Target, J domain-containing protein from Spiralia: MNDADALINRAEAYIVDELYDLALKDYEKAHEYEESQRIHDGIKRIQKLIKQVKKRDYYKILTIRRSANKAEILRAYRKHAIKWHPDKYEGEDKKKAEKMFIDIAAAKEVLTDPEKRARFDNGEDPLDAEEQAQGFNPFGQGFNPFGGGNGGSYSFRFHFN
Starting binder, 63 residues: SSSREDREEILEQLLAALEEFARTGSTEGLIEALDDFDEIAPDDEADEALAMIFRRFKEYRDR

In silico complex, binder last:
Amino acid sequence: MNDADALINRAEAYIVDELYDLALKDYEKAHEYEESQRIHDGIKRIQKLIKQVKKRDYYKILTIRRSANKAEILRAYRKHAIKWHPDKYEGEDKKKAEKMFIDIAAAKEVLTDPEKRARFDNGEDPLDAEEQAQGFNPFGQGFNPFGGGNGGSYSFRFHFN
Amino acid sequence: SSSREDREEILEQLLAALEEFARTGSTEGLIEALDDFDEIAPDDEADEALAMIFRRFKEYRDR
Repeated sequence: MNDADALINRAEAYIVDELYDLALKDYEKAHEYEESQRIHDGIKRIQKLIKQVKKRDYYKILTIRRSANKAEILRAYRKHAIKWHPDKYEGEDKKKAEKMFIDIAAAKEVLTDPEKRARFDNGEDPLDAEEQAQGFNPFGQGFNPFGGGNGGSYSFRFHFN
Repeated sequence: SSSREDREEILEQLLAALEEFARTGSTEGLIEALDDFDEIAPDDEADEALAMIFRRFKEYRDR
């Protein structure tokens, strides 16, 4: 077994343990011993995994377990939405709150829709797909997180500006 | 679910928390009161309470 093979084997174990930065380091070091398609593909795969874990983690954003049911998701959403609603902040604090509120609204939309939740649990962000990621507002046509989210669960809400 | 008196009492606490928010800008009471309301009320009523809170945030912004 050569040094590149040993490094790749350890990197794959790191990937199973979700230690992606360590896995990337081992693949990059393997590249010093061997320039091959398998090493290039491995590096690309790990970089994709790193980008994926840096995406919004909706369960973390709402501070709930991955097993949370719809009622638990909605309850967490309401608490976080009050905490981060931009209209109670000014200046730079408002910009931070707007960013947090967008993520909170996205978490509710994805996790309360069974189809979108399943896609998210399988490693895809349904609001951050390729067609949506290029400067696209993930809430699309007519959806405004400051105006109360998607249309379904907001039918009973009071008016927003 | 809780008694009707418990729900009315929590709603009064929510309204009092809205008045405190208007006076001080603090939302800690709102979060607590809505959380208590959320435990005993259907999701549609909790969503309406949240929408009322958002309207008060907008009024606060526009003052």

All structures, contacts and effects on binding described here were predicted by computer; none was measured.

The first variant carried one edit, Leu50 to Val, in the middle of the binder's helix 3. It was compared with the reference, meaning the best design so far, which gives way only to a variant predicted to be better. The edit is predicted to be harmless, with affinity about level, so the starting design remained the reference. Leu50 had lain against Tyr77, Arg78 and Ile82 of the target, whereas the shorter Val50 kept only Arg78. The binder also shifted slightly in its modelled pose: its Phe54 gained Ile82, while its Asp43 lost Leu74. A plausible reading is that the new Phe54 contact made up for some of what the smaller side chain gave away.

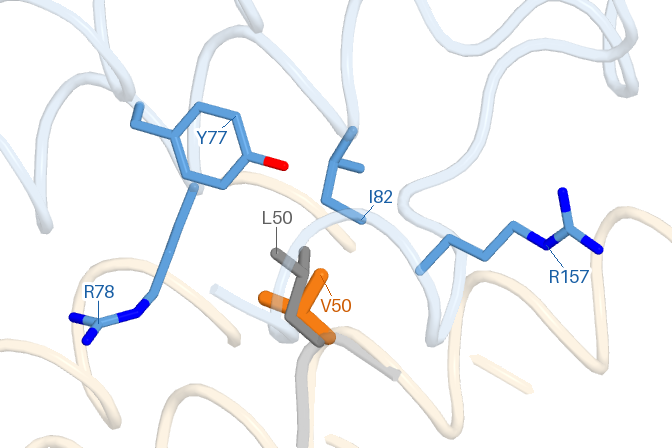
Close-up of Leu50 to Val, with the old side chain in gray, the new one in orange and the target's Tyr77, Arg78, Ile82 and Arg157 in blue. Here and below, any dashes link polar atoms that lie close in one sampled model; the text follows the consensus of the predictions, so the two can differ.

The second variant joined Ile31 to Met, in helix 2, with Arg61 to Tyr, near the end of helix 3. The pair is expected to reduce affinity greatly, and the reference stood. Ile31 had nestled among Lys79, Ile82 and Lys83 of the target; Met31 touched only Ile82. Arg61 had formed a salt bridge with the target's Asp87, and Tyr61, though it reached both Asp87 and Lys88, could not replace that charge pairing. Binder residues Asp35 and Asp38 lost contacts as well, including the salt bridge from Asp35 to Arg75. The lost charge pairs probably contributed, but the two edits cannot be judged separately.

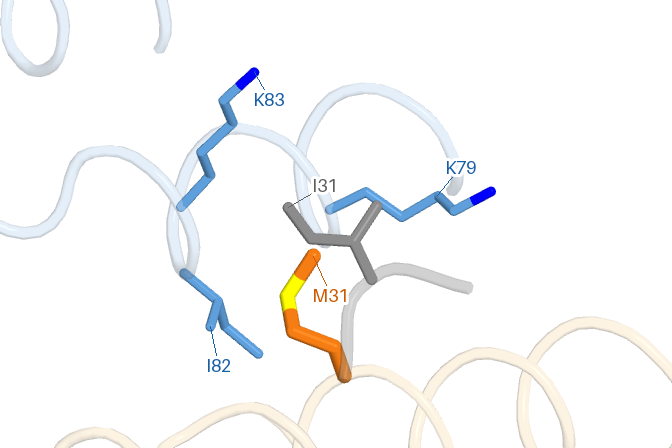
Close-up of Ile31 to Met, with Lys79, Ile82 and Lys83 of the target.

Next came two large aromatic residues in helix 3: Ala46 to Tyr and Ala51 to Trp. This variant is strongly disfavored by the calculation, so the reference was unchanged. In the reference, Ala46 rested against the target's Arg78, and Ala51 had no lasting contact with the target. The model could not place either new side chain reliably, so there are no contacts to interpret. Sheer bulk may have been the difficulty, though nothing here shows which residue mattered more.

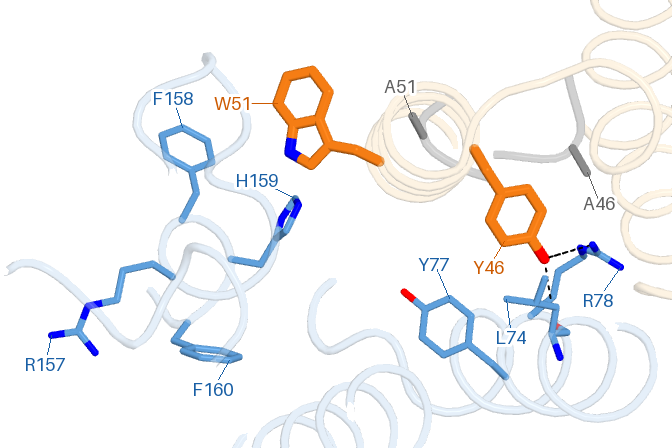
Close-up of Ala46 to Tyr and Ala51 to Trp, with target residues including Leu74, Tyr77, Arg78 and Phe158.

Two acids then became their neutral amides: Asp35 to Asn in helix 2 and Asp62 to Asn near the binder's C-terminus. Predicted affinity is much lower, and the reference was kept. Asp35 had made salt bridges with Arg75 and Lys79 of the target, while Asn35 made no lasting contact at all. Residue 62 touched nothing on the target in either form. The pose moved too: Thr27 lost its hydrogen bond to Lys88, Ile31 lost Lys83, Glu39 lost its packing against Arg75, and the binder's Arg61 came near Lys94, which carries the same charge. Asn is close to Asp in size but has no charge, so the loss of attraction to two basic residues is the likeliest reason.

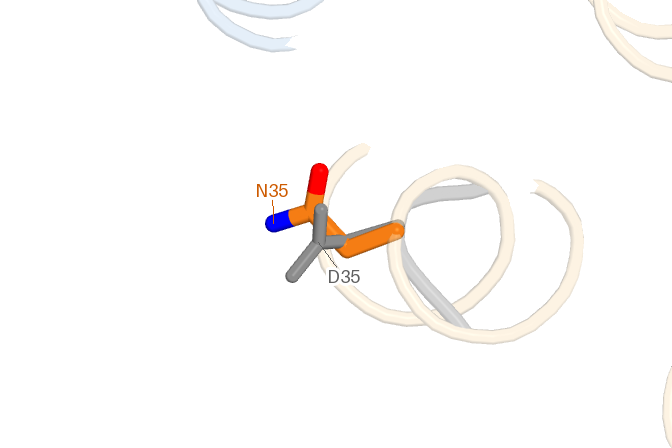
Close-up of Asp35 to Asn, with the old binder laid onto the new pose and no target residue near enough to be drawn.

The fifth variant changed Glu48 to Lys and Leu50 to Glu, both in helix 3. It is predicted to be very harmful, and the starting design was still the reference. Glu48 had touched the target's Phe156, and Lys48 touched nothing. Glu50 formed a salt bridge with Arg78 but gave up Leu50's contacts with Tyr77 and Ile82. With the pose shifted, Asp35 lost its salt bridge with Arg75, while Ile31 and Asp38 each lost a contact; Thr27 gained Ile82. One new salt bridge apparently did not repay the loss of a greasy side chain from a partly greasy site, although the change at 48 may have played a part.

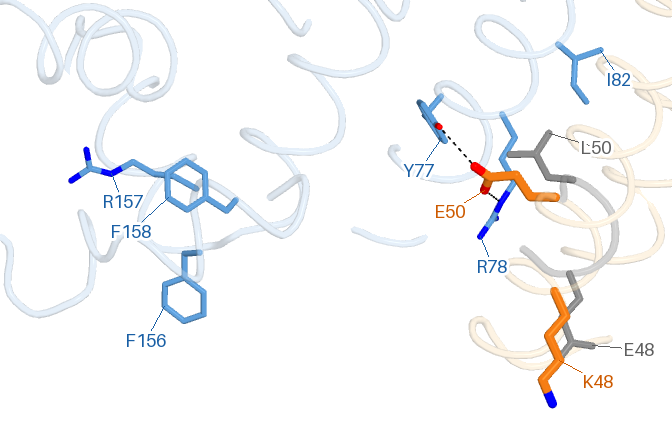
Close-up of Glu48 to Lys and Leu50 to Glu, with target residues including Tyr77, Arg78, Ile82 and Phe156.

A single edit followed, Leu34 to Met in helix 2. It is expected to enhance affinity, and this variant became the new reference. Leu34 had touched Arg78 and Ile82 of the target; Met34 kept Ile82 alone, and Asp43 lost its contact with Leu74. The list of contacts therefore grew shorter, and it does not explain the gain. What can be said is that Met is also hydrophobic, and more flexible than Leu.

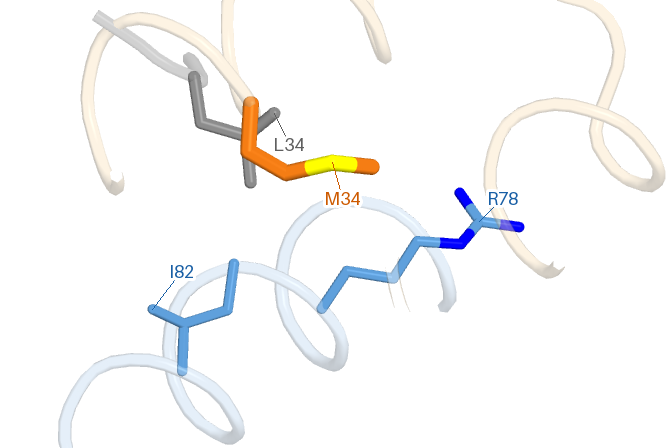
Close-up of Leu34 to Met, with Arg78 and Ile82 of the target.

On that new reference, two neighboring acids in helix 2 exchanged lengths: Asp38 to Glu and Glu39 to Asp. The calculation found essentially no difference, so the reference stayed. Glu38 still packed against Arg75 and Arg78 and kept the salt bridge with Arg78. Asp39 held its salt bridge with Arg75 but lost the packing there, and the binder's Tyr60 gained Lys88. Both positions kept their negative charge opposite arginines, which probably accounts for the even result.

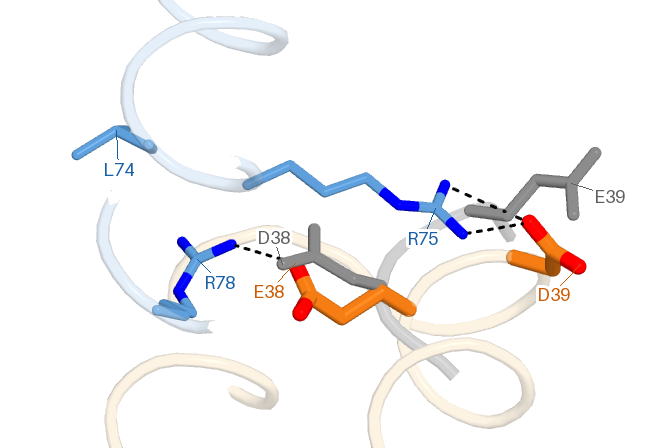
Close-up of Asp38 to Glu and Glu39 to Asp, with Leu74, Arg75 and Arg78 of the target.

Lys58 to Arg, in helix 3, was tried alone. Predicted affinity is practically the same, and the reference did not change. Both the old and the new side chain only grazed the target's Asp87. One positive charge had replaced another at the fringe of the interface, so little change would be expected.

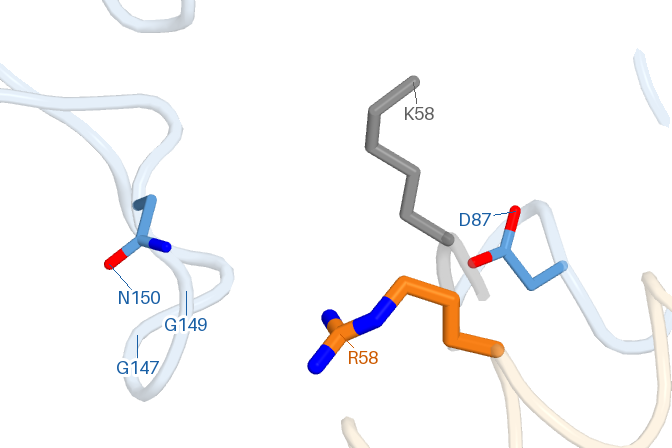
Close-up of Lys58 to Arg, with Asp87, Gly147, Gly149 and Asn150 of the target.

The ninth variant shortened two side chains in helix 3, with Asp47 to Ser and Ala51 to Gly. The combination is predicted to impair binding, and the reference held. Asp47 had formed a salt bridge with the target's Arg78, which Ser47 replaced with a hydrogen bond. Ala51, which touched Tyr154 in this reference, left no lasting contact once it was Gly. Met34 gained Arg78. Losing a charge beside an arginine is one likely cause, but glycine also tends to loosen a helix, and the two effects were not separated.

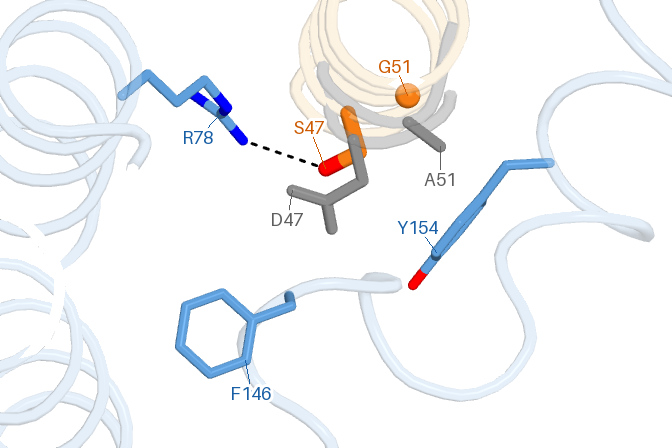
Close-up of Asp47 to Ser and Ala51 to Gly, with Arg78, Phe146 and Tyr154 of the target.

Glu8 to Arg, in helix 1, was then paired with Asp38 to Ser in helix 2. Together they are predicted to be harmless, leaving the reference in place. Residue 8 touched nothing on the target before or after. Ser38 kept its contact with Arg75 and traded the salt bridge with Arg78 for a hydrogen bond. Met34 gained Arg78, while the backbone of Asp35 lost a hydrogen bond to Arg75. The remaining polar contact, with help from Met34, may have been enough to cover the lost charge.

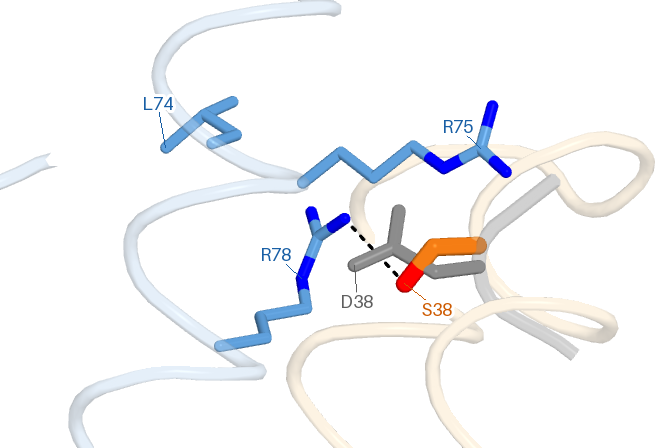
Close-up of Asp38 to Ser, with Leu74, Arg75 and Arg78 of the target.

Two more edits arrived together: Thr27 to Asp, in the loop before helix 2, and Asp43 to Glu, at the start of helix 3. The pair is favored by the calculation, and the variant became the reference. Thr27 had made a hydrogen bond to the target's Lys88; Asp27 made a salt bridge with it and stayed packed against it. Glu43 gave up Asp43's salt bridge with Arg78 and lay against Leu74 instead. The new charge pairing at Lys88 is an appealing explanation, but no variant tested either edit alone, so the credit remains shared.

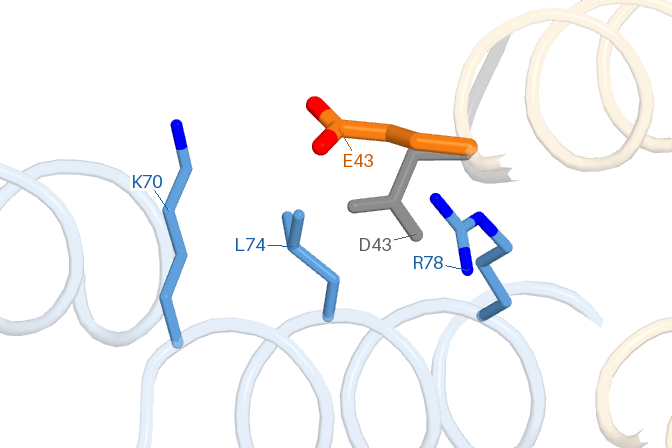
Close-up of Asp43 to Glu, with Lys70, Leu74 and Arg78 of the target.

Attention then turned to the far part of helix 3, with Phe57 to Glu and Tyr60 to Gly. The two are expected to reduce affinity severely, and the reference survived. Phe57 had packed against Ile82, His85 and Lys88 of the target. Glu57 kept His85, now with a hydrogen bond, and Lys88, but lost Ile82. Tyr60 had only brushed Asp87, and Gly60 touched nothing; Phe21 also lost Lys88 as the pose moved. Putting a charge where a large hydrophobic ring had been is a reasonable suspect, though Gly60 may have weakened the helix.

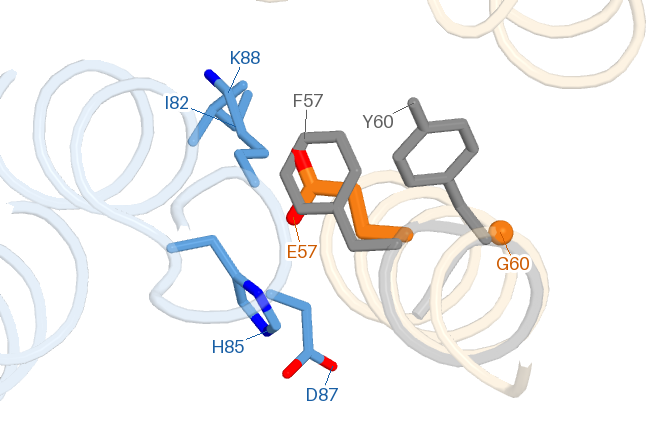
Close-up of Phe57 to Glu and Tyr60 to Gly, with Ile82, His85, Asp87 and Lys88 of the target.

Position 38 came up again, this time alone, as Asp38 to Gln. Predicted affinity is no different to speak of, and the reference was retained. Gln38 still packed against Arg75 and Arg78, and its side chain made hydrogen bonds to Arg78 and to the backbone of Arg75. Met34 gained Arg78, while Glu39 lost its salt bridge with Arg75. It seems that neutral polar contacts here could stand in for the charge.

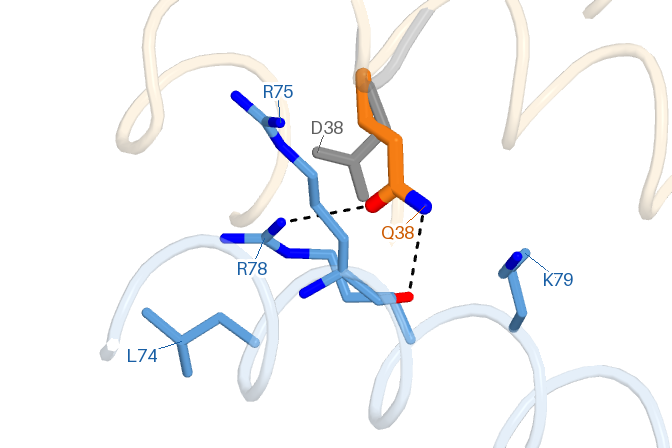
Close-up of Asp38 to Gln, with the old binder laid onto the new pose and Leu74, Arg75, Arg78 and Lys79 of the target.

The next variant replaced two aromatic residues, with Phe21 to His in helix 1 and Phe57 to Arg in helix 3. It is predicted to be very harmful, and the reference stayed put. Phe21 had packed against the target's Lys88, and His21 made no lasting contact. Arg57 lost the packing of Phe57 and sat close to Lys88, a like charge. Gains elsewhere, among them a salt bridge from Glu43 to Lys70, did not rescue the design. Repulsion at Lys88 and the lost hydrophobic surface both fit the result, but the two edits were not separated.

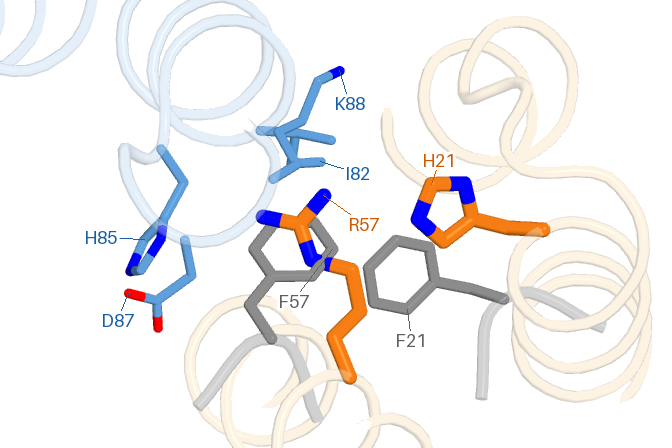
Close-up of Phe21 to His and Phe57 to Arg, with Ile82, His85, Asp87 and Lys88 of the target.

Asp38 to Ser returned, now with Phe57 to Ile. This variant is predicted to bind about as well as the reference, which it did not replace. Ser38 touched Arg75 but no longer Arg78. Ile57 lost Ile82, kept His85 and Lys88, and added Asp87. In the shifted pose Glu43 gained a salt bridge with Lys70, and Phe21 lost Lys88. Since Ile is hydrophobic like Phe, position 57 may need greasiness more than an aromatic ring.

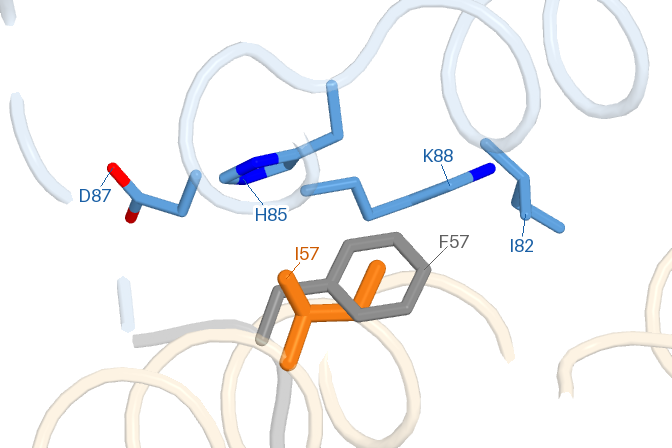
Close-up of Phe57 to Ile, with Ile82, His85, Asp87 and Lys88 of the target.

The last variant made one edit, Ala46 to Glu in helix 3. It is strongly disfavored by the calculation, and the reference was final. Glu46 kept the contact with Arg78 and even added a salt bridge to it. Meanwhile Ile31 lost Lys83, Asp38 lost its packing against Arg78, and Glu43 lost Leu74, although Met34 gained Arg78. The larger side chain may have disturbed its surroundings by more than its salt bridge returned.

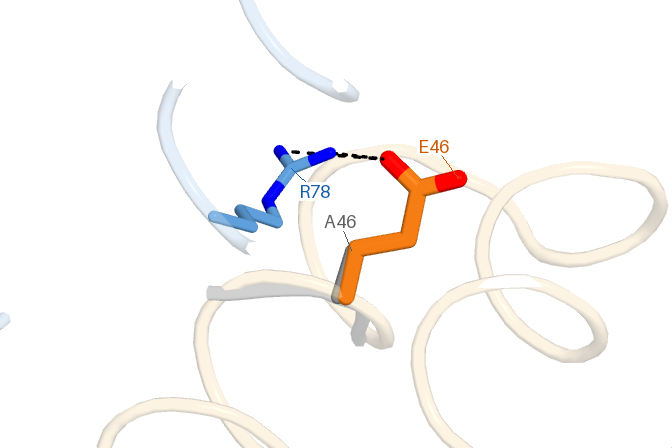
Close-up of Ala46 to Glu, with the old binder laid onto the new pose and Arg78 of the target.

The best design overall was therefore the starting binder with Leu34 to Met, Thr27 to Asp and Asp43 to Glu, and its predicted affinity is higher than that of the start: SSSREDREEILEQLLAALEEFARTGSDEGLIEAMDDFDEIAPEDEADEALAMIFRRFKEYRDR

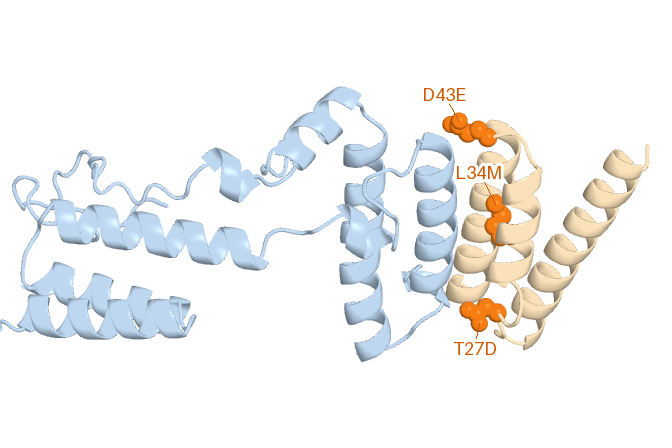
The whole final complex, with the target in pale blue, the binder in pale orange and the side chains that differ from the start as orange spheres.

Taken together, the predictions favor a binder that sets a hydrophobic strip against the target's Ile82 and surrounds it with acids facing the target's many basic residues. Ile31, Met34, Leu50, Ile53, Phe54 and Phe57 form that strip. Met was preferred to Leu at 34, and Val was tolerated at 50. At 57, Ile passed while Glu and Arg fared badly, though always alongside a second edit. The predictions advise against charge at 50 and 57, even when it finds a partner.

Around the strip, Asp35 and Glu39 face Arg75, Asp47 faces Arg78 and Asp27 faces Lys88, while Arg61 pairs with the target's Asp87. Keeping the acids at 35 and 47 and the Arg at 61 looks prudent, although each was changed only in company. Position 38 is more forgiving: Glu, Gln and Ser all held level. Position 46, close to Arg78, seems to want a small residue, since Glu alone was very costly and Tyr failed in a pair. The broader lesson is that an added salt bridge is predicted to help only when it does not cost the contacts around it.